Student: The target is a cupin from Thermotogae: MKPFIVKNIFEKENKKPYEIPISWNSYGKFVQMSNIETEAEKHKMWTDVYIVLDGEADLTVGEDLLNSKEIEDGEFRGGEITKPITTKLGKGSIVIIPHNFPHKLKTYDVFVQLVIKIKDN

The starting design is a 63-residue minibinder: MKKPFSATITKVTSKKKGKNRLIEVEFKININKPGDLTLEDLLEIEEAALKAVDEAKKLGKIN

Predicted starting complex, target first:
């Protein structure tokens, strides 16, 4: 499954539901960041769903992560994202980033999102 | 049970370095419905998560 961005959920033109596999081990994070550019991250076993609550950020997603370090089983940080595509996120954006797709965020002012993590193995 | 989704806070992290600020509230999500998640399901999960964050703010665990 390739990464994709659903348009603003407050728009009336959502045409079909997004189907995400059920996981018994789902968890989430409420994240507030200011003036932070994250390291590149890749999750072997987790799909990320971002729900943007406030502010704007640049999201970069790619195909592979070069020169990263495995900091925990299946969790990779640092390095370079190959074939990067950068998209601006704002309030109401929903993003689904399947497992194994490297990604990073760059924030400027306050950026607030929910991150739902769904285990894929 | 009436609610298919609930959230319980498991960890709070707050870091400040100059102008850089990170607040991260980790929570467990309980999913009590079968089948694939829909957009409406994501909105309900959002509501459950925000309720947990609001309760943590009232208890002084986050700003």
């Amino acid at each position: 499954m390739k990464p994709f961005i659903v348009k603003n959920i407050f728009e009336k033109e959502n045409k079909k539901p997004y189907e995400i596999p059920i996981s018994w081990n789902s968890y989430g994070k409420f994240v507030q960041m200011s003036n932070i550019e994250t390291e590149a991250e890749k999750h072997k076993m987790w799909t990320d769903v971002y729900i943007v609550l406030d502010g704007e950020a640049d999201l970069t997603v790619g195909e592979d992560l070069l020169n990263s370090k495995e900091i925990e089983d299946g969790e990779f940080r640092g390095g370079e994202i190959t074939k990067p595509i950068t998209t601006k996120l704002g309030k109401g954006s929903i993003v689904i980033i399947p497992h194994n797709f490297p990604h990073k965020l760059k924030t400027y002012d306050v950026f607030v999102q929910l991150v739902i993590k769904i285990k894929d193995n | 049970m009436k609610k298919p989704f609930s959230a319980t806070i498991t960890k709070v992290t707050s870091k400040k370095k100059g102008k850089n600020r990170l607040i991260e509230v980790e929570f467990k999500i309980n999913i009590n419905k079968p089948g694939d998640l829909t957009l409406e399901d994501l909105l309900e999960i959002e509501e459950a998560a925000l309720k947990a964050v609001d309760e943590a703010k009232k208890l002084g665990k986050i700003n």

Where do they meet?

Tutor: Binder strand 2 pairs with the target's backbone along Ser26 to Ser34, and strand 3 pairs near target Ile20. The binder's helix covers a hydrophobic patch including target Phe30, Ile51, Leu53, Leu114 and Ile116. All structures and outcomes here are computed predictions, with no experimental confirmation.

Student: In the binder, what about valine in place of Ile23, with methionine in place of both Leu50 and Val53?

Tutor: Ile23 touches target Gln32, and the other two touch target Phe30. The variant is level with the start by the score, so the start stays. Both methionines reach that ring, while Val23 loses its packing but keeps its backbone hydrogen bond, which may matter more.

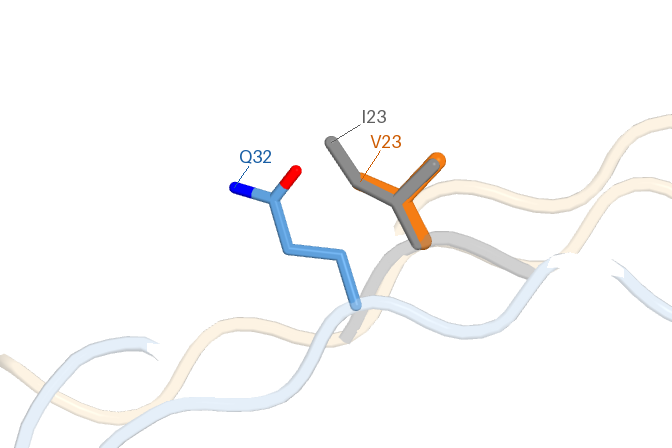
Valine (orange) in place of Ile23 (gray), beside target Gln32 (blue). Here and below, any dashes link polar atoms that lie close in one sampled model; only those that persist from model to model count as bonds in the text.

Student: Alanine in place of Asn20, valine in place of Arg21 and asparagine in place of Phe27?

Tutor: Asn20 touches target Ile36, Arg21 pairs with target Ser34, and Phe27 lies against target Gly28, Lys29, Phe30 and Leu114. This is far inferior by the score. No reliable complex emerges, so blaming the lost ring is only a guess.

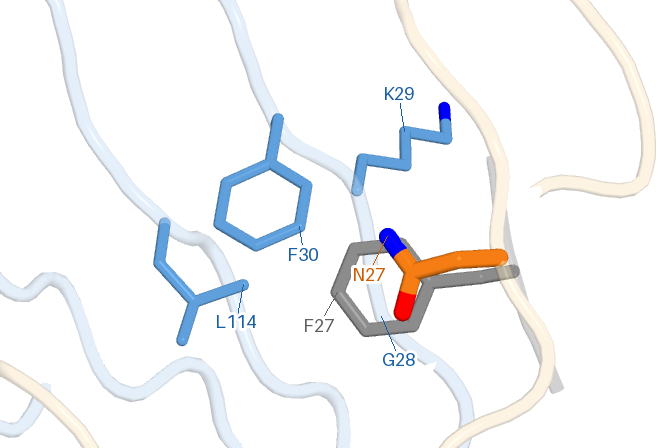
Asparagine in place of Phe27, with target Gly28, Lys29, Phe30 and Leu114.

Student: Lysine in place of Asn20, tyrosine in place of Asp36 and aspartate in place of Asn63?

Tutor: Asn20 meets target Ile36, Asp36 sits near target Glu19, and Asn63 has no lasting contact. Superior by the score, this becomes the current lead. Lys20 keeps its contact, and Tyr36 rests against the glutamate. Relieving repulsion between two acids plausibly helps, though that change isn't isolated.

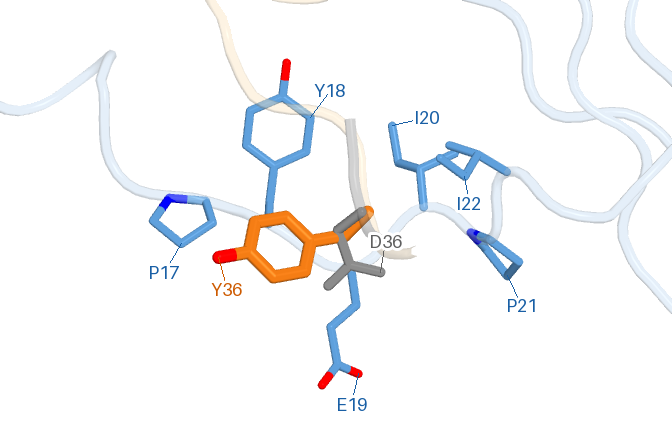
Tyrosine in place of Asp36, with target Glu19, Ile20 and Pro21.

Student: Threonine in place of Ile23 and lysine in place of Glu46?

Tutor: Ile23 touches target Gln32, and helical Glu46 touches target Ile51, Leu53 and Leu114. The pair is superior by the score and is carried forward. Thr23 keeps only the backbone bond, and Lys46 has the same neighbours. Its longer hydrocarbon stem may suit them, but either change could be responsible.

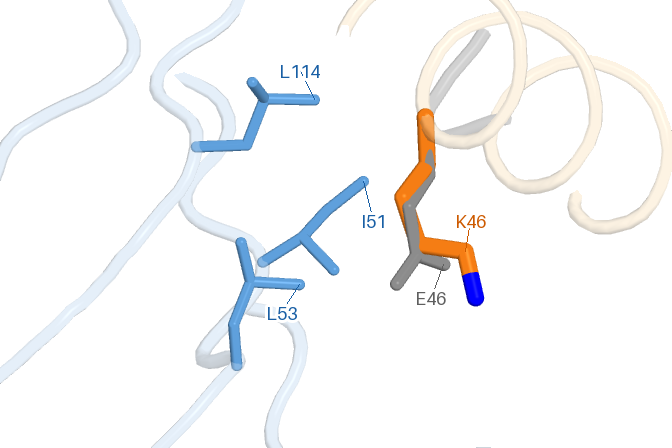
Lysine in place of Glu46, with target Ile51, Leu53 and Leu114.

Student: Tyrosine in place of Gly35 and valine in place of Leu37?

Tutor: These strand 3 residues pair with target Ile22 and Ile20, respectively. By the score, the variant is inferior. Both bonds survive, but binder Tyr36 leaves target Ile20 and binder Lys46 leaves target Ile51, suggesting disturbed packing.

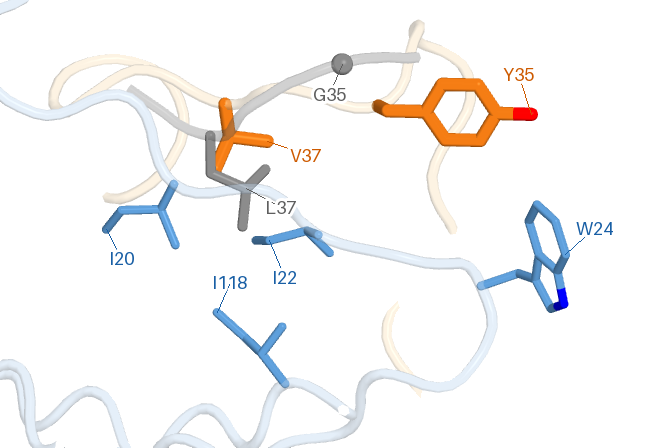
Tyrosine in place of Gly35 and valine in place of Leu37, with target Ile20 and Ile22.

Student: Isoleucine in place of Lys20, histidine in place of Leu37 and phenylalanine in place of Leu42?

Tutor: Lys20 touches target Ile36, Leu37 target Ile22, and helical Leu42 target Ile20 and Val49. The result is inferior by the score. Phe42 reaches more hydrophobic residues, but binder Gly35 loses its backbone bond. Extra bulk or the polar histidine may unsettle strand 3.

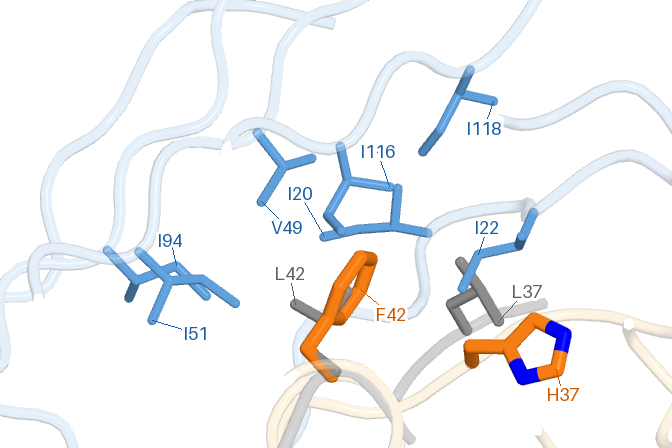
Phenylalanine in place of Leu42 and histidine in place of Leu37, with target Ile20, Ile22 and Val49.

Student: Tyrosine in place of Lys20 and methionine in place of Pro34?

Tutor: Lys20 meets target Ile36, while Pro34, in a loop, grazes target Ile22. This ties with the current lead by the score and isn't kept. Both contacts persist, suggesting tolerant positions.

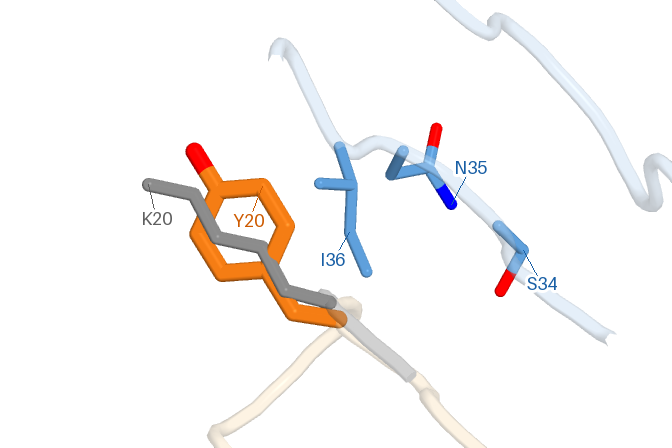
Tyrosine in place of Lys20, with target Ser34, Asn35 and Ile36.

Student: Tyrosine in place of Glu24 and leucine in place of Phe27?

Tutor: Glu24 touches target Val31, and Phe27 target Gly28, Lys29 and Leu114. The score is about unchanged, and the current lead stays. Tyr24 keeps its contact, while Leu27 retains only target Gly28, backbone bond included. A ring seems dispensable here.

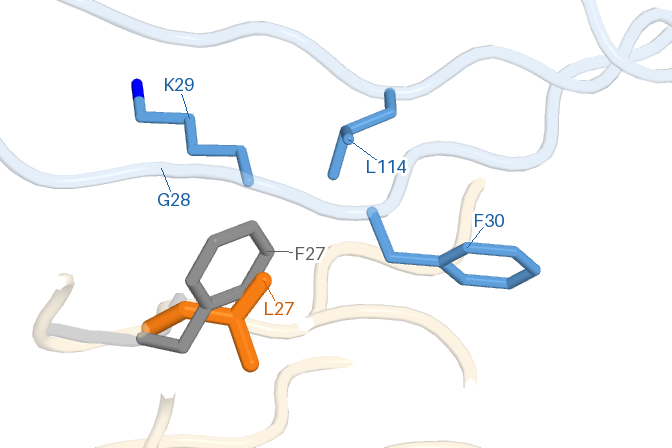
Leucine in place of Phe27, with target Gly28, Lys29 and Leu114.

Student: Valine in place of both Leu22 and Leu39, with tryptophan in place of Phe27?

Tutor: Leu22 touches target Met33, helical Leu39 target Asn14 and Tyr18, and Phe27 its usual partners. By the score, this is far inferior. Val22 adds target Ile36, but Trp27 loses target Leu114 and Val39 only brushes target Tyr18. Tryptophan may be too large, or Val39 too short.

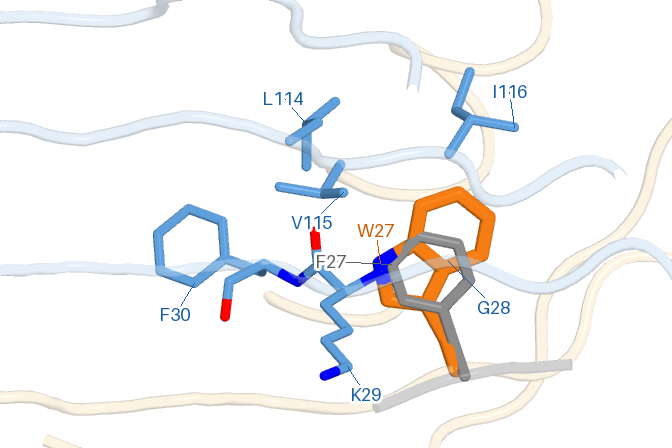
Tryptophan in place of Phe27, with target Gly28, Lys29 and Leu114.

Student: Glutamate in place of Val25 and tyrosine in place of Leu43?

Tutor: Val25 pairs with and leans on target Phe30, and helical Leu43 touches target Ile9. The variant proves far inferior by the score. Glu25 keeps its contacts, Tyr43 nearly loses its own, and binder Lys19 loses its bond to target Asn35. Charge beside a hydrophobic ring is probably costly.

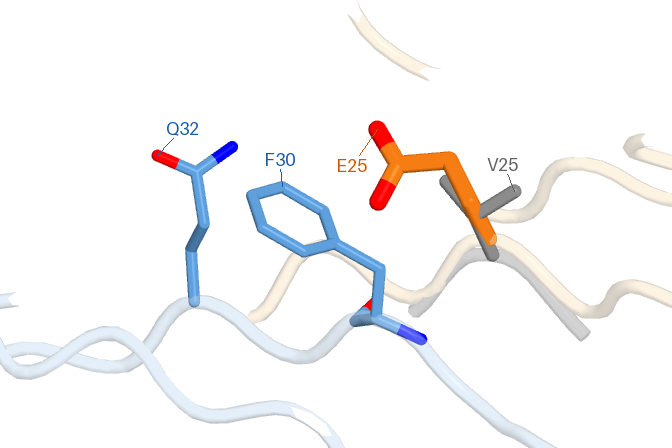
Glutamate in place of Val25, with target Phe30 and Gln32.

Student: Glutamate in place of Val25, now with serine in place of Ala49?

Tutor: Val25 meets target Phe30, and helical Ala49 target Leu114. This too is far inferior by the score. Those contacts remain, but binder Leu50 leaves target Phe30. The shared glutamate is the likeliest cause, though it never appears alone.

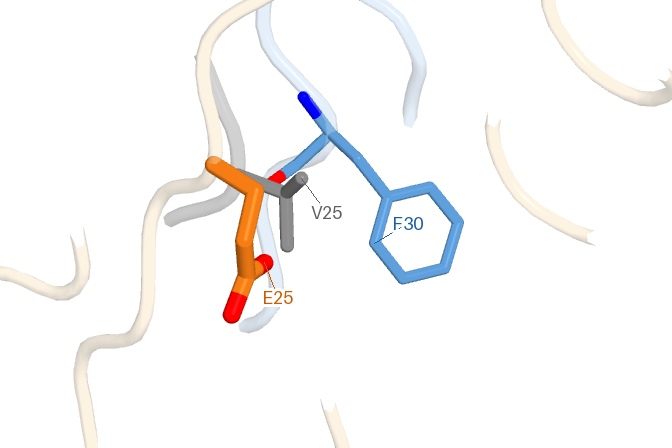
Glutamate in place of Val25, beside target Phe30.

Student: Tyrosine in place of Leu22, threonine in place of Phe27 and phenylalanine in place of Ile45?

Tutor: Their target partners include Met33, Leu114 and Ile116, respectively. The score rates this far inferior. Tyr22 and Phe45 gain contacts, while Thr27 adds a hydrogen bond to target Gly28 but loses the ring's packing. A small polar residue may fill that space poorly.

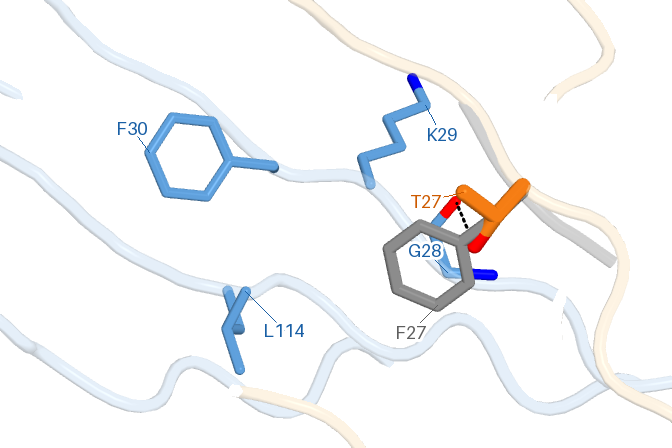
Threonine in place of Phe27, with target Gly28, Lys29 and Leu114.

Student: Serine in place of Lys19 and tryptophan in place of Glu24?

Tutor: Lys19, in a loop, bonds to and rests against target Asn35, and Glu24 touches target Val31. The pair is inferior by the score. Ser19 makes a hydrogen bond without the packing, and Trp24 shifts to target Lys29. Either lost contact might matter.

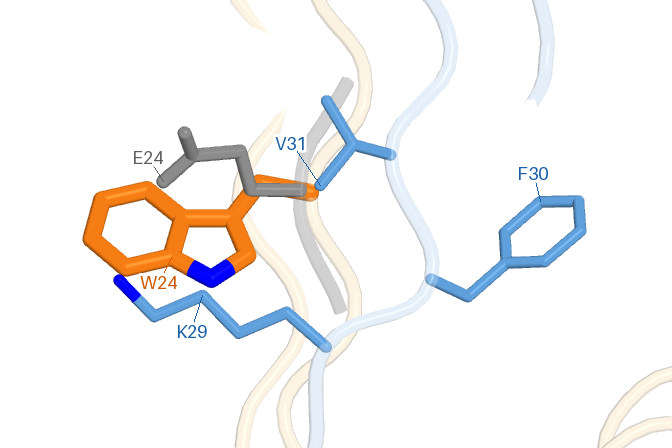
Tryptophan in place of Glu24, with target Lys29, Phe30 and Val31.

Student: Asparagine in place of Glu26 and tryptophan in place of Thr38?

Tutor: Glu26 touches target Tyr27, and loop residue Thr38 skims target Tyr18. Level by the score, this isn't kept. Both new residues make only glancing contact, while binder Ile29 gains a backbone bond to target Ser26, perhaps compensating.

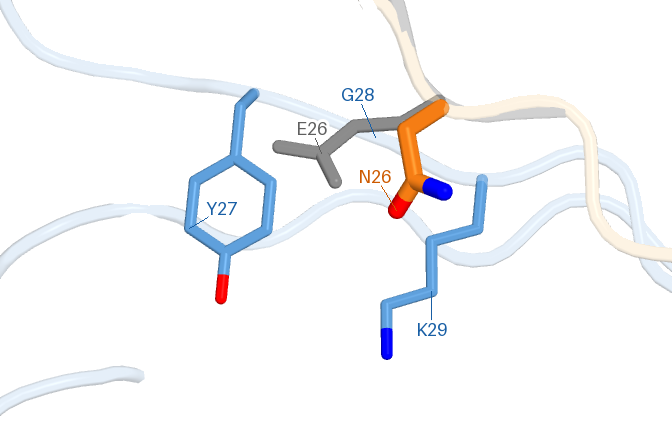
Asparagine in place of Glu26, with target Tyr27, Gly28 and Lys29.

Student: Glutamine in place of Val25, asparagine in place of Phe27 and phenylalanine in place of Lys46?

Tutor: Val25 meets target Phe30, while Phe27 and Lys46 both reach target Leu114. The variant is far inferior by the score. Phe46 finds new neighbours, but Gln25 loses its packing and Asn27 its backbone bond. Polar residues probably undermine this stretch of strand.

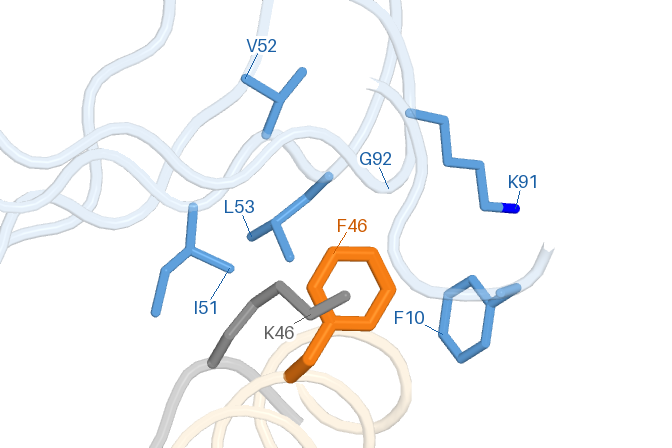
Phenylalanine in place of Lys46, with the old binder overlaid on the new pose, near target Phe10, Ile51 and Leu53.

Student: Phenylalanine in place of Tyr36 and tryptophan in place of Leu42?

Tutor: Tyr36 spans target Glu19 to Pro21, and Leu42 touches target Ile20 and Val49. By the score, it is inferior. Trp42 adds target Ile51 and Ile116, but Phe36 loses target Ile20 and binder Gly35 loses its backbone bond. As with Phe42, crowding is plausible.

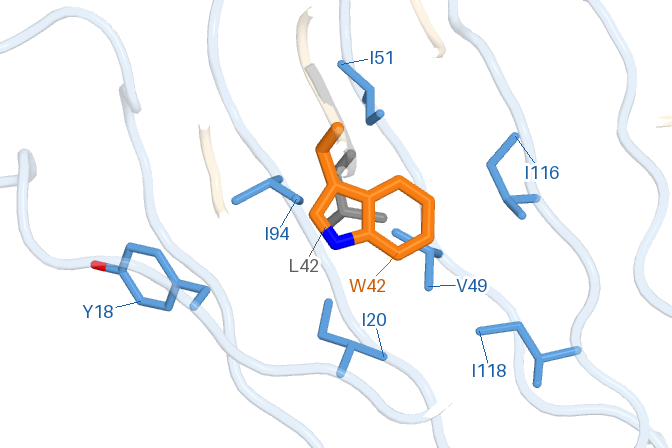
Tryptophan in place of Leu42, with target Ile20, Val49, Ile51 and Ile116.

Student: Serine in place of Thr23 and lysine in place of Phe27?

Tutor: Thr23 pairs with target Gln32, and Phe27 with target Gly28 while touching target Leu114. This comes out far inferior by the score. The binder can't be placed reliably, though charge at a hydrophobic position is a reasonable suspect.

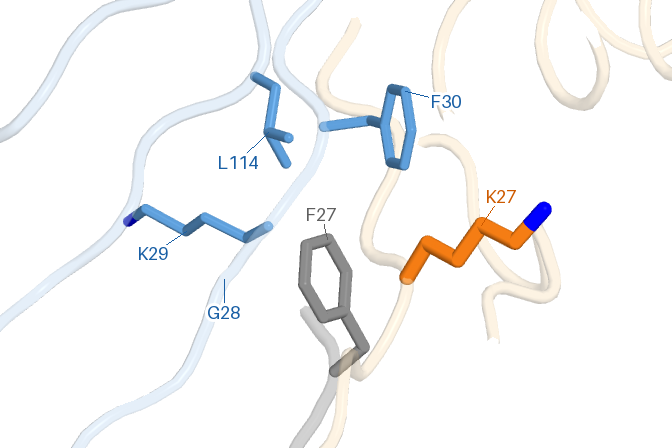
Lysine in place of Phe27, with target Gly28, Phe30 and Leu114.

Student: Valine in place of Ala7 and aspartate in place of Glu47?

Tutor: Neither Ala7, on strand 1, nor helical Glu47 steadily touches the target. The variant is superior by the score and becomes the current lead. The new residues make no steady contact either, yet binder Ile29 gains target Ile22, and binder Ile31 gains target Ser23 and Trp24. The effect seems indirect, and the contacts don't reveal its cause.

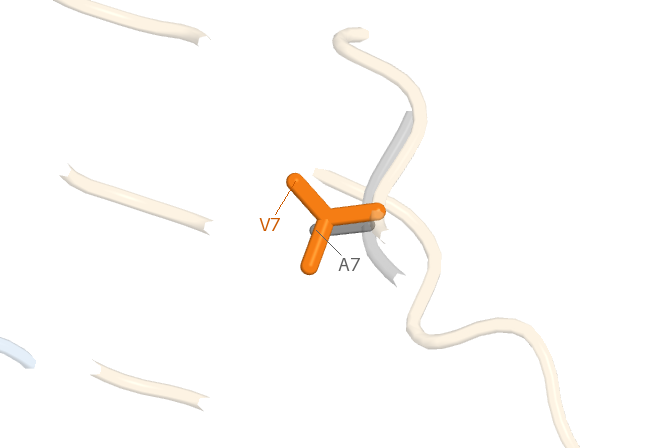
Valine in place of Ala7, with no target residue close enough to draw.

Student: Which design is best overall, and what does this target want?

Tutor: That variant is best, and far superior to the start by the score. It carries Val7, Lys20, Thr23, Tyr36, Lys46, Asp47 and Asp63: MKKPFSVTITKVTSKKKGKKRLTEVEFKININKPGYLTLEDLLEIKDAALKAVDEAKKLGKID

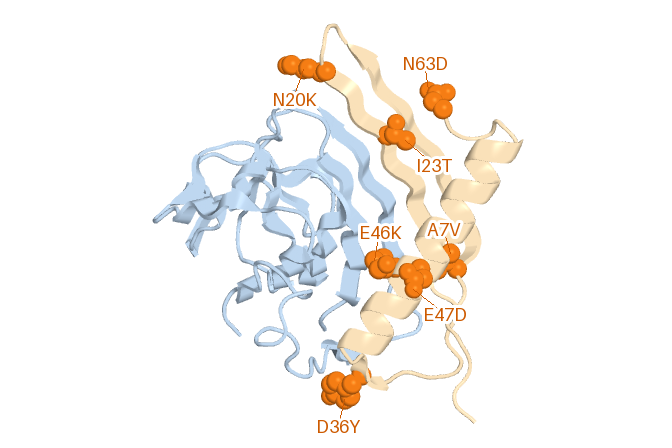
The final complex, with the target pale blue, the binder pale orange and changed side chains as orange spheres.

Tutor: The predictions favor backbone pairing on two fronts: binder residues 21, 23, 25 and 27 with target Ser34, Gln32, Phe30 and Gly28, and binder Gly35 and Leu37 with target Ile22 and Ile20.

Among binder side chains, they favor hydrophobic valine at 25, phenylalanine or leucine at 27, and tyrosine over an acid at 36, beside target Glu19. On the helix, aliphatic residues at 39, 42, 45, 49, 50 and 53, with lysine at 46, cover the hydrophobic surface. Position 20 appears tolerant.

They disfavor variants with polar or charged residues at 25 or 27, tryptophan at 27, or aromatic bulk at 42, where added contacts come with lost strand pairing. Because the changes come in groups, each preference remains an inference.